# Reshaping a nanobody interface with ribosomal protein bL21

The target was bL21, a protein of the large subunit of the bacterial ribosome. Its site combined a partly hydrophobic surface of β-strands with neighbouring loops.

Target sequence: MSYAIVQISGKQYKVSEGDKITVARLEAEEGETVKITDVLLASNGTDVKIGEPLVAGAEVSIRITEHNRAPKIRVAKFKSKSKYRKVNGHKQLQTLVEVIKIKA

Starting nanobody (VHH): QVQLQESGGGLVQAGGSLRLSCAASGTDLSINLTGWYRQAPGKEREFVATIISDGSTIYADSVKGRFTISRDNAKNTVYLQMNSLKPEDTAVYYCAVHDLGDYLRGRISVYWGQGTQVTVSS

Predicted starting complex, target first:
């Protein structure tokens, strides 16, 4: 089974084909397939290749499924209203993607 | 300047345990991809284990269930706990880091340690 470690926007993600993962917001449109070439490590199920610094010829295809999927603020309302408001409900811009193919 | 120093290797009987350490300077292992690799004489270097910034780990099938990679951020050190050692685990073990600090300048750099010998006798 193929898997990879990719870097997207300064963060690493361990991915396998069929995974649905949330990453930092990408600019691509929903439904679009994007090829990620910042592959730090990749496996085709038998061999593991380490990037030097990137794995040459490796790519991970992802499909954009949804933007702005930030978790809702979970308010612990039994303490104090001011404490709940200090959590702020800060939303991080996010993109949900499906991992379509790993070319190791 | 990035430097990685492996330690903890040695001679051990089959079934025994060793703990390898990779102490780093000039790079922050808590935000970078750090892994262990090994090379036996006459063979290509092979992947053993890696840990990424969120703590996720990947192991080669040959070591899964026997080896554990971990990180101590306060010491900027990554460990490999090796249990149930077998003669086929005999190799020089290297740590390596993909230093993501250069990413904004269009580069990710890979740095390797000097290696530590692990010898498992029957």
């Amino acid at each position: 089974m193929s898997y990879a470690i990719v870097q997207i926007s300064g963060k690493q993600y361990k991915v396998s084909e069929g995974d649905k993962i949330t990453v930092a917001r990408l600019e691509a449109e929903e439904g679009e397939t994007v090829k990620i070439t910042d592959v730090l490590l990749a496996s085709n199920g038998t061999d593991v290749k380490i990037g030097e610094p990137l794995v040459a010829g490796a790519e991970v295809s992802i499909r954009i499924t949804e933007h702005n999927r930030a978790p809702k603020i979970r308010v612990a309302k039994f303490k104090s209203k001011s404490k709940y408001r200090k959590v702020n409900g800060h939303k991080q811009l996010q993109t949900l993607v499906e991992v379509i193919k790993i070319k190791a | 300047q990035v430097q990685l120093q492996e330690s903890g290797g040695g001679l051990v009987q089959a079934g025994g345990s060793l703990r390898l350490s990779c102490a780093a300077s000039g790079t922050d292992l808590s935000i970078n991809l750090t892994g262990w690799y090994r090379q036996a004489p006459g063979k290509e270097r092979e992947f053993v284990a890696t840990i990424i910034s969120d703590g996720s780990t990947i192991y080669a099938d040959s070591v899964k269930g026997r080896f554990t990679i971990s990180r101590d951020n306060a010491k900027n050190t990554v460990y490999l706990q090796m249990n149930s050692l077998k003669p086929e685990d005999t190799a020089v073990y290297y740590c390596a880091v993909h230093d993501l600090g250069d990413y904004l300048r269009g580069r990710i750099s890979v740095y390797w340690g000097q290696g530590t010998q692990v010898t498992v006798s029957s």

The target's strands presented nonpolar I5, L40, L41 and I50 along with polar Q7, Q12 and K14, while a loop supplied G51 through L54. Residues are numbered sequentially along each chain, not by an antibody scheme, and all swaps were in the binder. Every structure and binding effect described here was computed rather than measured. Each step modified the baseline, the best design up to that point.

## Step 1: L33P/S53D/I108E

Binder L33 lay against target I5 and L40, the S53 backbone hydrogen-bonded to target Q12, and I108 rested on target P53. The swaps brought a large predicted loss. No reliable complex emerged; proline may have distorted CDR1, but the new charges could also have contributed.

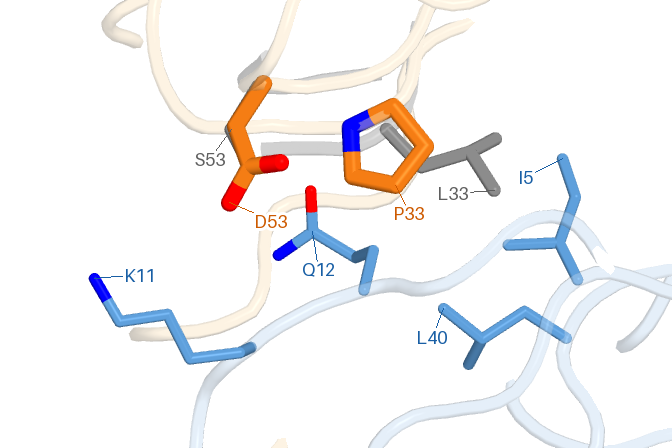
L33P and S53D near target I5, Q12 and L40, with old side chains gray, new ones orange and target residues blue. In every panel, a dashed line is a polar contact in that particular model; the text counts only contacts that most of the models share.

## Step 2: I52F/Y103Q/V110Q

Binder I52 touched target I5 and Q12, Y103 met target Q7 and hydrogen-bonded to D38, and V110 covered target E52 and P53. Predicted affinity was much lower. The binder could not be placed with confidence, perhaps owing to crowding by phenylalanine or lost nonpolar surface.

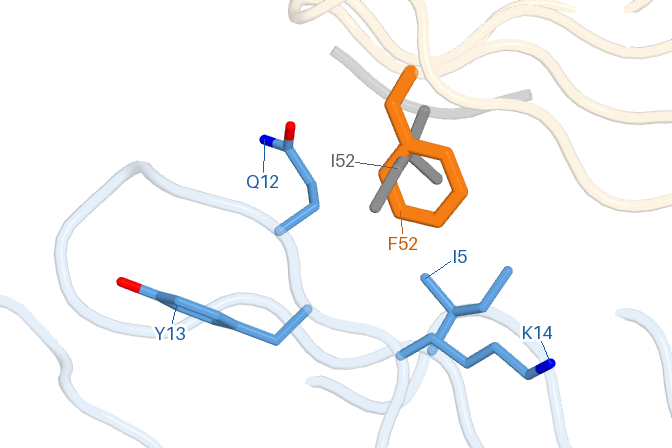
I52F beside target I5, Q12, Y13 and K14.

## Step 3: N32I

Binder N32, in CDR1, only grazed target Q12. Isoleucine was predicted to be harmful. It made the same marginal contact, but binder S53 and T57 lost their backbone hydrogen bonds to target Q12 and K14. The β-branched side chain may have shifted nearby loops.

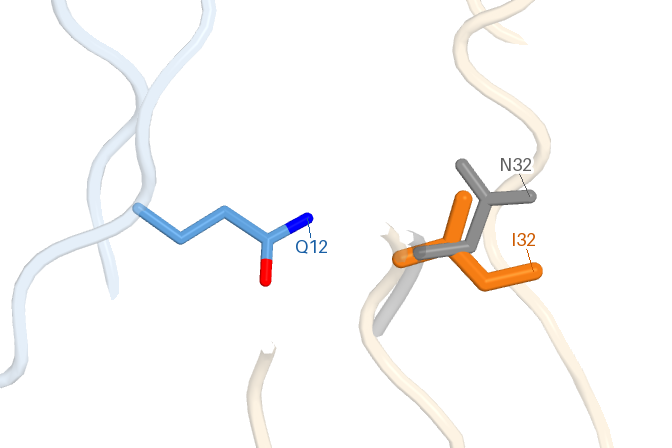
N32I beside target Q12.

## Step 4: V110A

Binder V110, in CDR3, sat against target E52 and P53. The alanine variant ranked lower. A110 hardly reached P53, and binder H98 parted from target L40, although S53 added a hydrogen bond to target Q12. A methyl group was probably too small to support this loop contact.

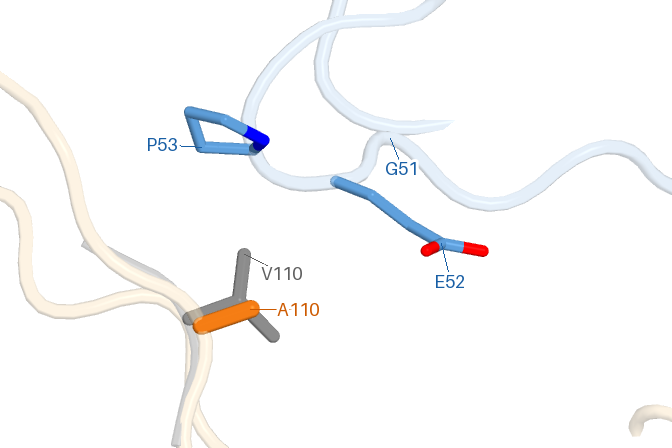
V110A at target G51, E52 and P53.

## Step 5: T50L/I108W/V110I

Binder T50 skimmed target I5 and L41, I108 met target P53, and V110 met target E52 and P53. Predicted affinity was about unchanged, and the baseline was kept. L50 only brushed target L41, W108 added target L54, and I110 retained target E52. Losses elsewhere, on target I5, L40 and L41, may have offset the tryptophan's wider reach.

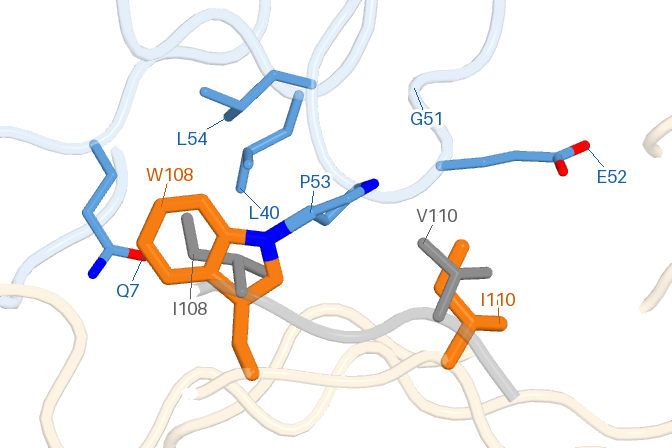
I108W and V110I near target E52, P53 and L54.

## Step 6: N32G

This swap removed the side chain of binder N32, on the fringe of target Q12. It was predicted to be harmless but was not adopted. G32 stayed peripheral, while binder S53 added a hydrogen bond to Q12 and W112 reached target I50. With step 3, this suggested that position 32 could spare its side chain more easily than accept a branched, nonpolar one.

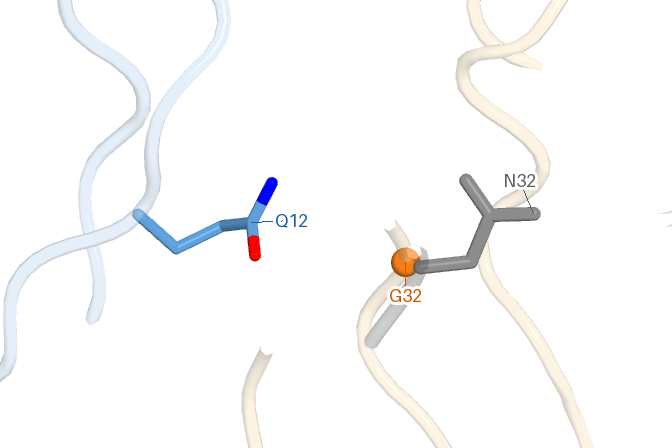
N32G beside target Q12.

## Step 7: L33P/T57S/L100Y

Binder L33 covered target I5 and L40, the T57 backbone bonded to target K14, and L100 touched target Q7 and Q12. The result was a predicted loss. P33 met Q12 instead, S57 had no lasting contact, and Y100 lay against Q7 and hydrogen-bonded to it. Uncovering the hydrophobic patch was one plausible cause.

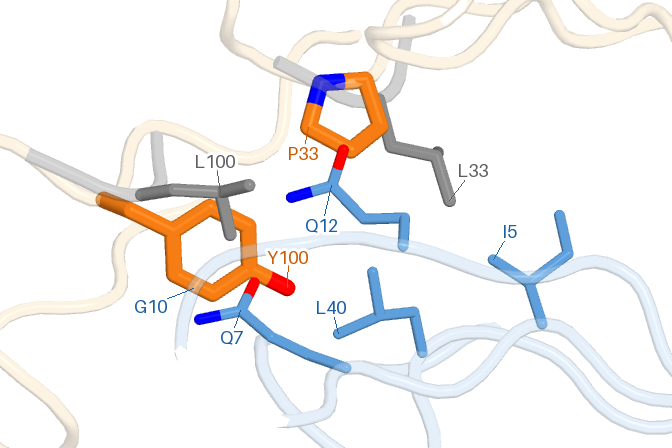
L100Y and L33P among target I5, Q7, Q12 and L40.

## Step 8: I58F/H98I/S109T

Binder I58 contacted target Y3, I5 and K14, and S109 grazed target P53. Binder H98 nestled against target L40, G51 and P53, hydrogen-bonding to the backbone of the latter two. The variant ranked far lower. Its placement was uncertain, but an isoleucine side chain cannot form those bonds, making H98I a reasonable suspect.

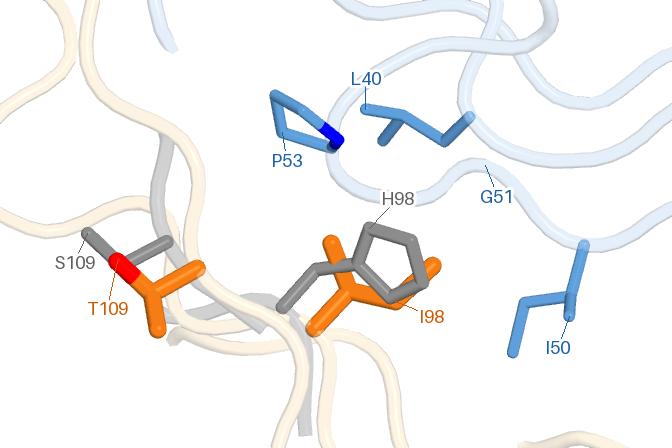
H98I and S109T near target L40, G51 and P53.

## Step 9: L33P

Here binder L33, which bridged target I5 and L40, changed alone. Predicted affinity was lower. P33 left both for target Q12, and binder I31 and S53 lost their backbone bonds to Q12, though S53 gained another hydrogen bond to it. Proline probably cost both hydrophobic reach and loop geometry.

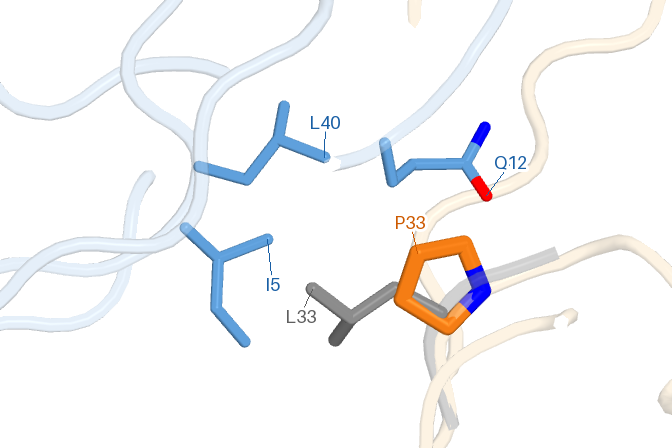
L33P with target I5, Q12 and L40.

## Step 10: L33F/I52V/S109D

Binder L33 rested on target I5 and L40, I52 on target I5 and Q12, and S109 lightly on target P53. The combination was predicted to be harmful. F33 added target L41 and the other two kept their contacts, while binder T57 lost its bond to target K14 and S53 gained one to Q12. These contacts did not clearly explain the loss.

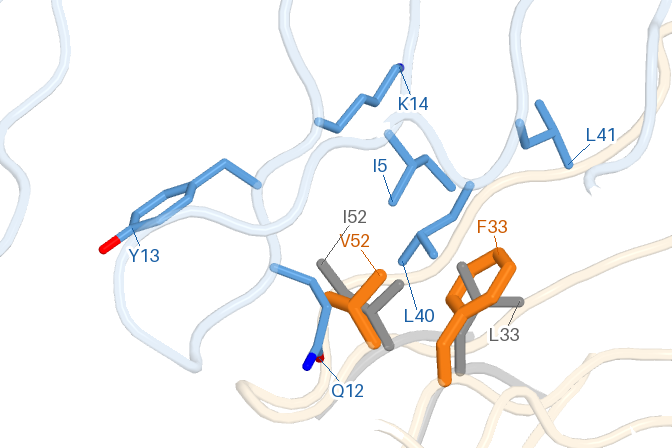
L33F and I52V near target I5, Q12, L40 and L41.

## Step 11: L33M/Y103L/S109N

Binder L33 touched target I5 and L40, Y103 engaged target Q7 and D38, and S109 skimmed target P53. These swaps gave a predicted gain and entered the baseline. M33 kept both partners, L103 made no persistent contact, and N109 remained marginal; binder L100 left target Q12. Flexible methionine may have fitted the patch better, but no swap was tested alone.

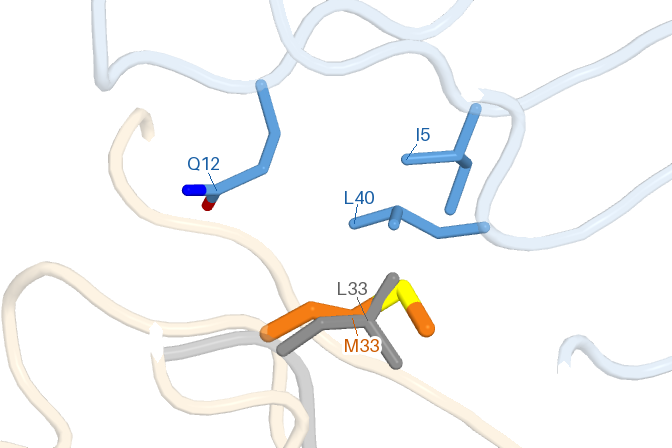
L33M with target I5, Q12 and L40.

## Step 12: M33Q/S53T/I108R

Binder M33 covered target I5 and L40, S53 hydrogen-bonded to target Q12, and I108 now spanned target Q7, L40 and P53. A large predicted loss followed. Q33 and T53 both bonded to Q12, but Q33 left I5 and R108 made only glancing contacts. Binder H98 also lost L40 and P53. Polar groups probably suited this nonpolar surface poorly.

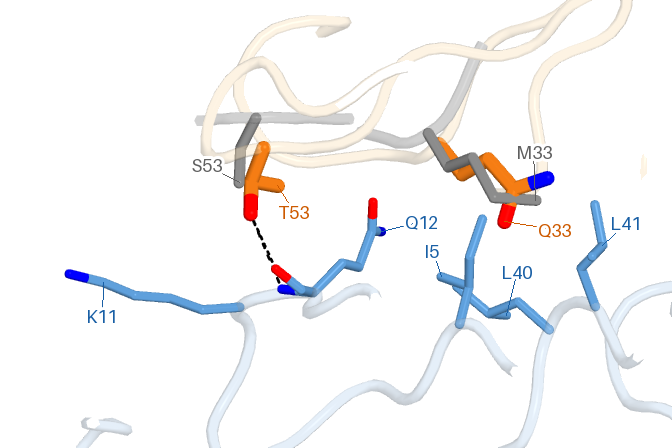
M33Q and S53T near target I5, Q12 and L40.

## Step 13: I58W

Binder I58, in CDR2, lay across target Y3, I5 and K14. Tryptophan ranked about level, leaving the baseline in place. W58 kept I5 and K14, binder I52 lost target I5 and Y13, and binder I108 gained target L54. The large ring seemed to redistribute packing without improving it.

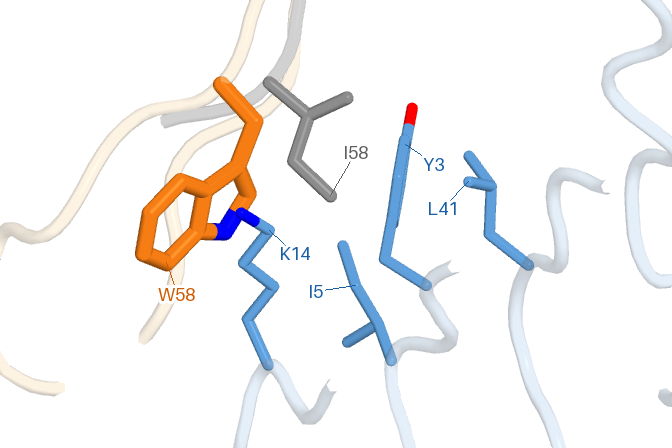
I58W among target Y3, I5, K14 and L41.

## Step 14: I31M/L100T/I108R

The backbone of binder I31 bonded to target Q12, L100 touched target Q7 and G10, and I108 met target Q7, L40 and P53. The set was predicted to be neutral and was not retained. M31 lost its bond and R108 kept only P53. New contacts may have compensated: the T100 backbone bonded to Q7, and binder L103 reached Q7 and P53.

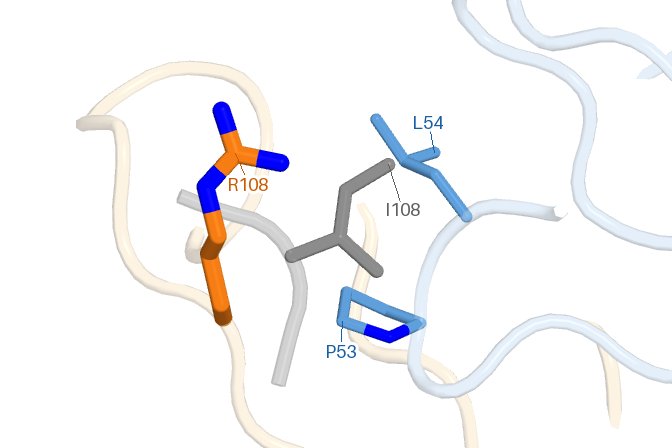
I108R near target P53 and L54, with the old binder overlaid on the new pose.

## Step 15: I58W/L100I/L104R

Binder I58 met target Y3, I5 and K14, L100 met target Q7 and G10, and L104 had no stable partner. Predicted affinity was higher, and this became the baseline. W58 held I5 and K14, I100 held Q7, R104 stayed unengaged, and binder W112 gained target I50. Since I58W alone had been neutral, the gain probably required one or both CDR3 swaps.

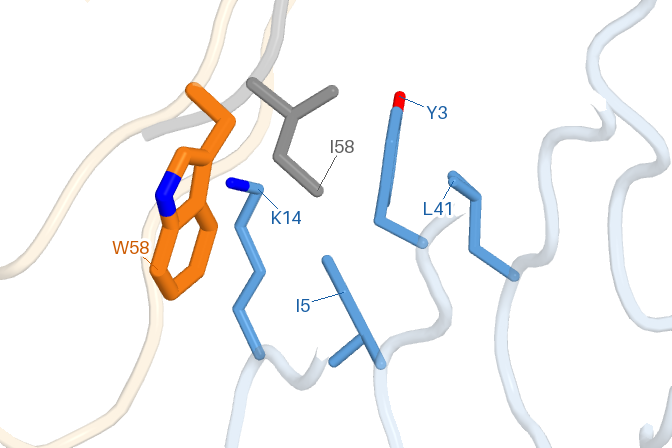
I58W with target Y3, I5, K14 and L41.

## Step 16: W58Y

Binder W58 leaned on target I5 and K14. Tyrosine was predicted to be helpful and was carried forward. Its partners were the same, so the contacts did not explain the gain; the smaller ring may simply have fitted more comfortably.

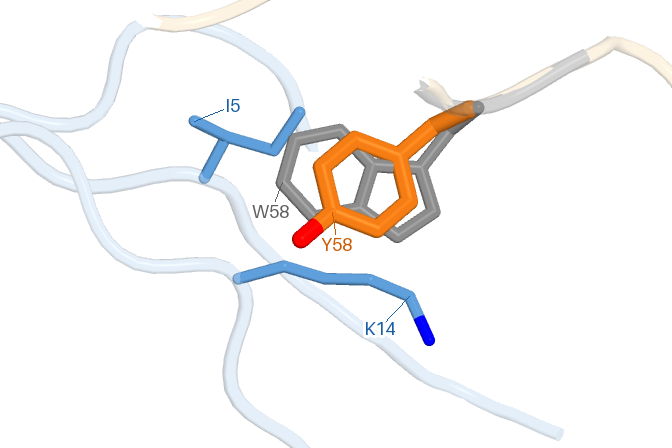
W58Y beside target I5 and K14.

## Step 17: I31E/I52L/H98S

Binder I31 and I52 both engaged target Q12, while H98 touched target L40 and P53 and bonded to the G51 and P53 backbone. The variant ranked much lower. E31 lost its backbone bond, L52 added target I5, and S98 kept only L40. Binder V110 and W112 also released target E52 and I50, suggesting a loosened hold around that loop.

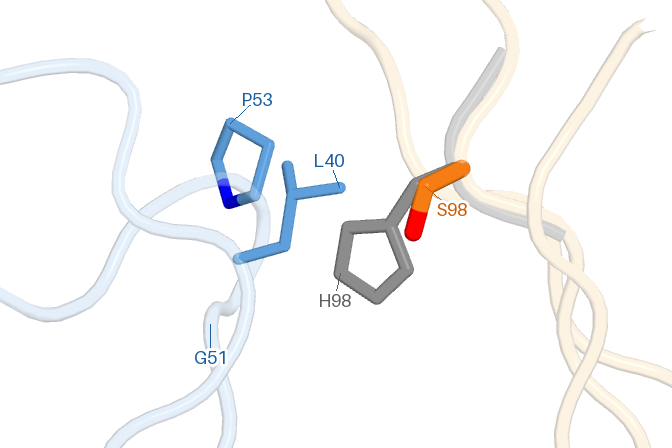
H98S near target L40, G51 and P53.

## The resulting design

The best design came from step 16 and ranked far higher than the start, with a confidently modelled interface. It carried L33M/I58Y/L100I/Y103L/L104R/S109N.

Final sequence: QVQLQESGGGLVQAGGSLRLSCAASGTDLSINMTGWYRQAPGKEREFVATIISDGSTYYADSVKGRFTISRDNAKNTVYLQMNSLKPEDTAVYYCAVHDIGDLRRGRINVYWGQGTQVTVSS

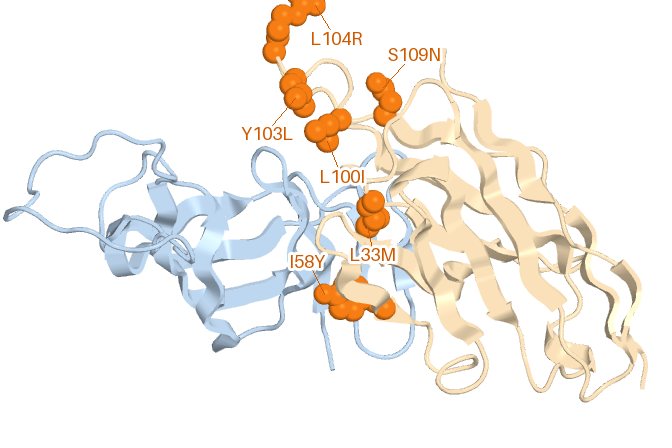
The final complex, with the target pale blue, the binder pale orange and side chains that differ from the start as orange spheres.

## What bL21 wants from a binder

The predictions favored nonpolar cover for the target's strands. This meant a flexible aliphatic side chain such as methionine at binder position 33 over target I5 and L40, and tyrosine rather than tryptophan at 58 against target I5 and K14. Framework Y37, F47 and W112 covered target L41, V48 and I50, while binder I52 and the backbones of I31 and S53 held target Q12.

At the target's loop, the favored designs kept binder H98 for its hydrogen bonds to the backbone, supported by I108 and a nonpolar residue at least as large as valine at 110.

The predictions argued directly against proline at binder position 33, isoleucine at 32 and alanine at 110. Replacing I52 or H98, or making position 33 polar, always accompanied a predicted loss, although those swaps were tried only in combinations.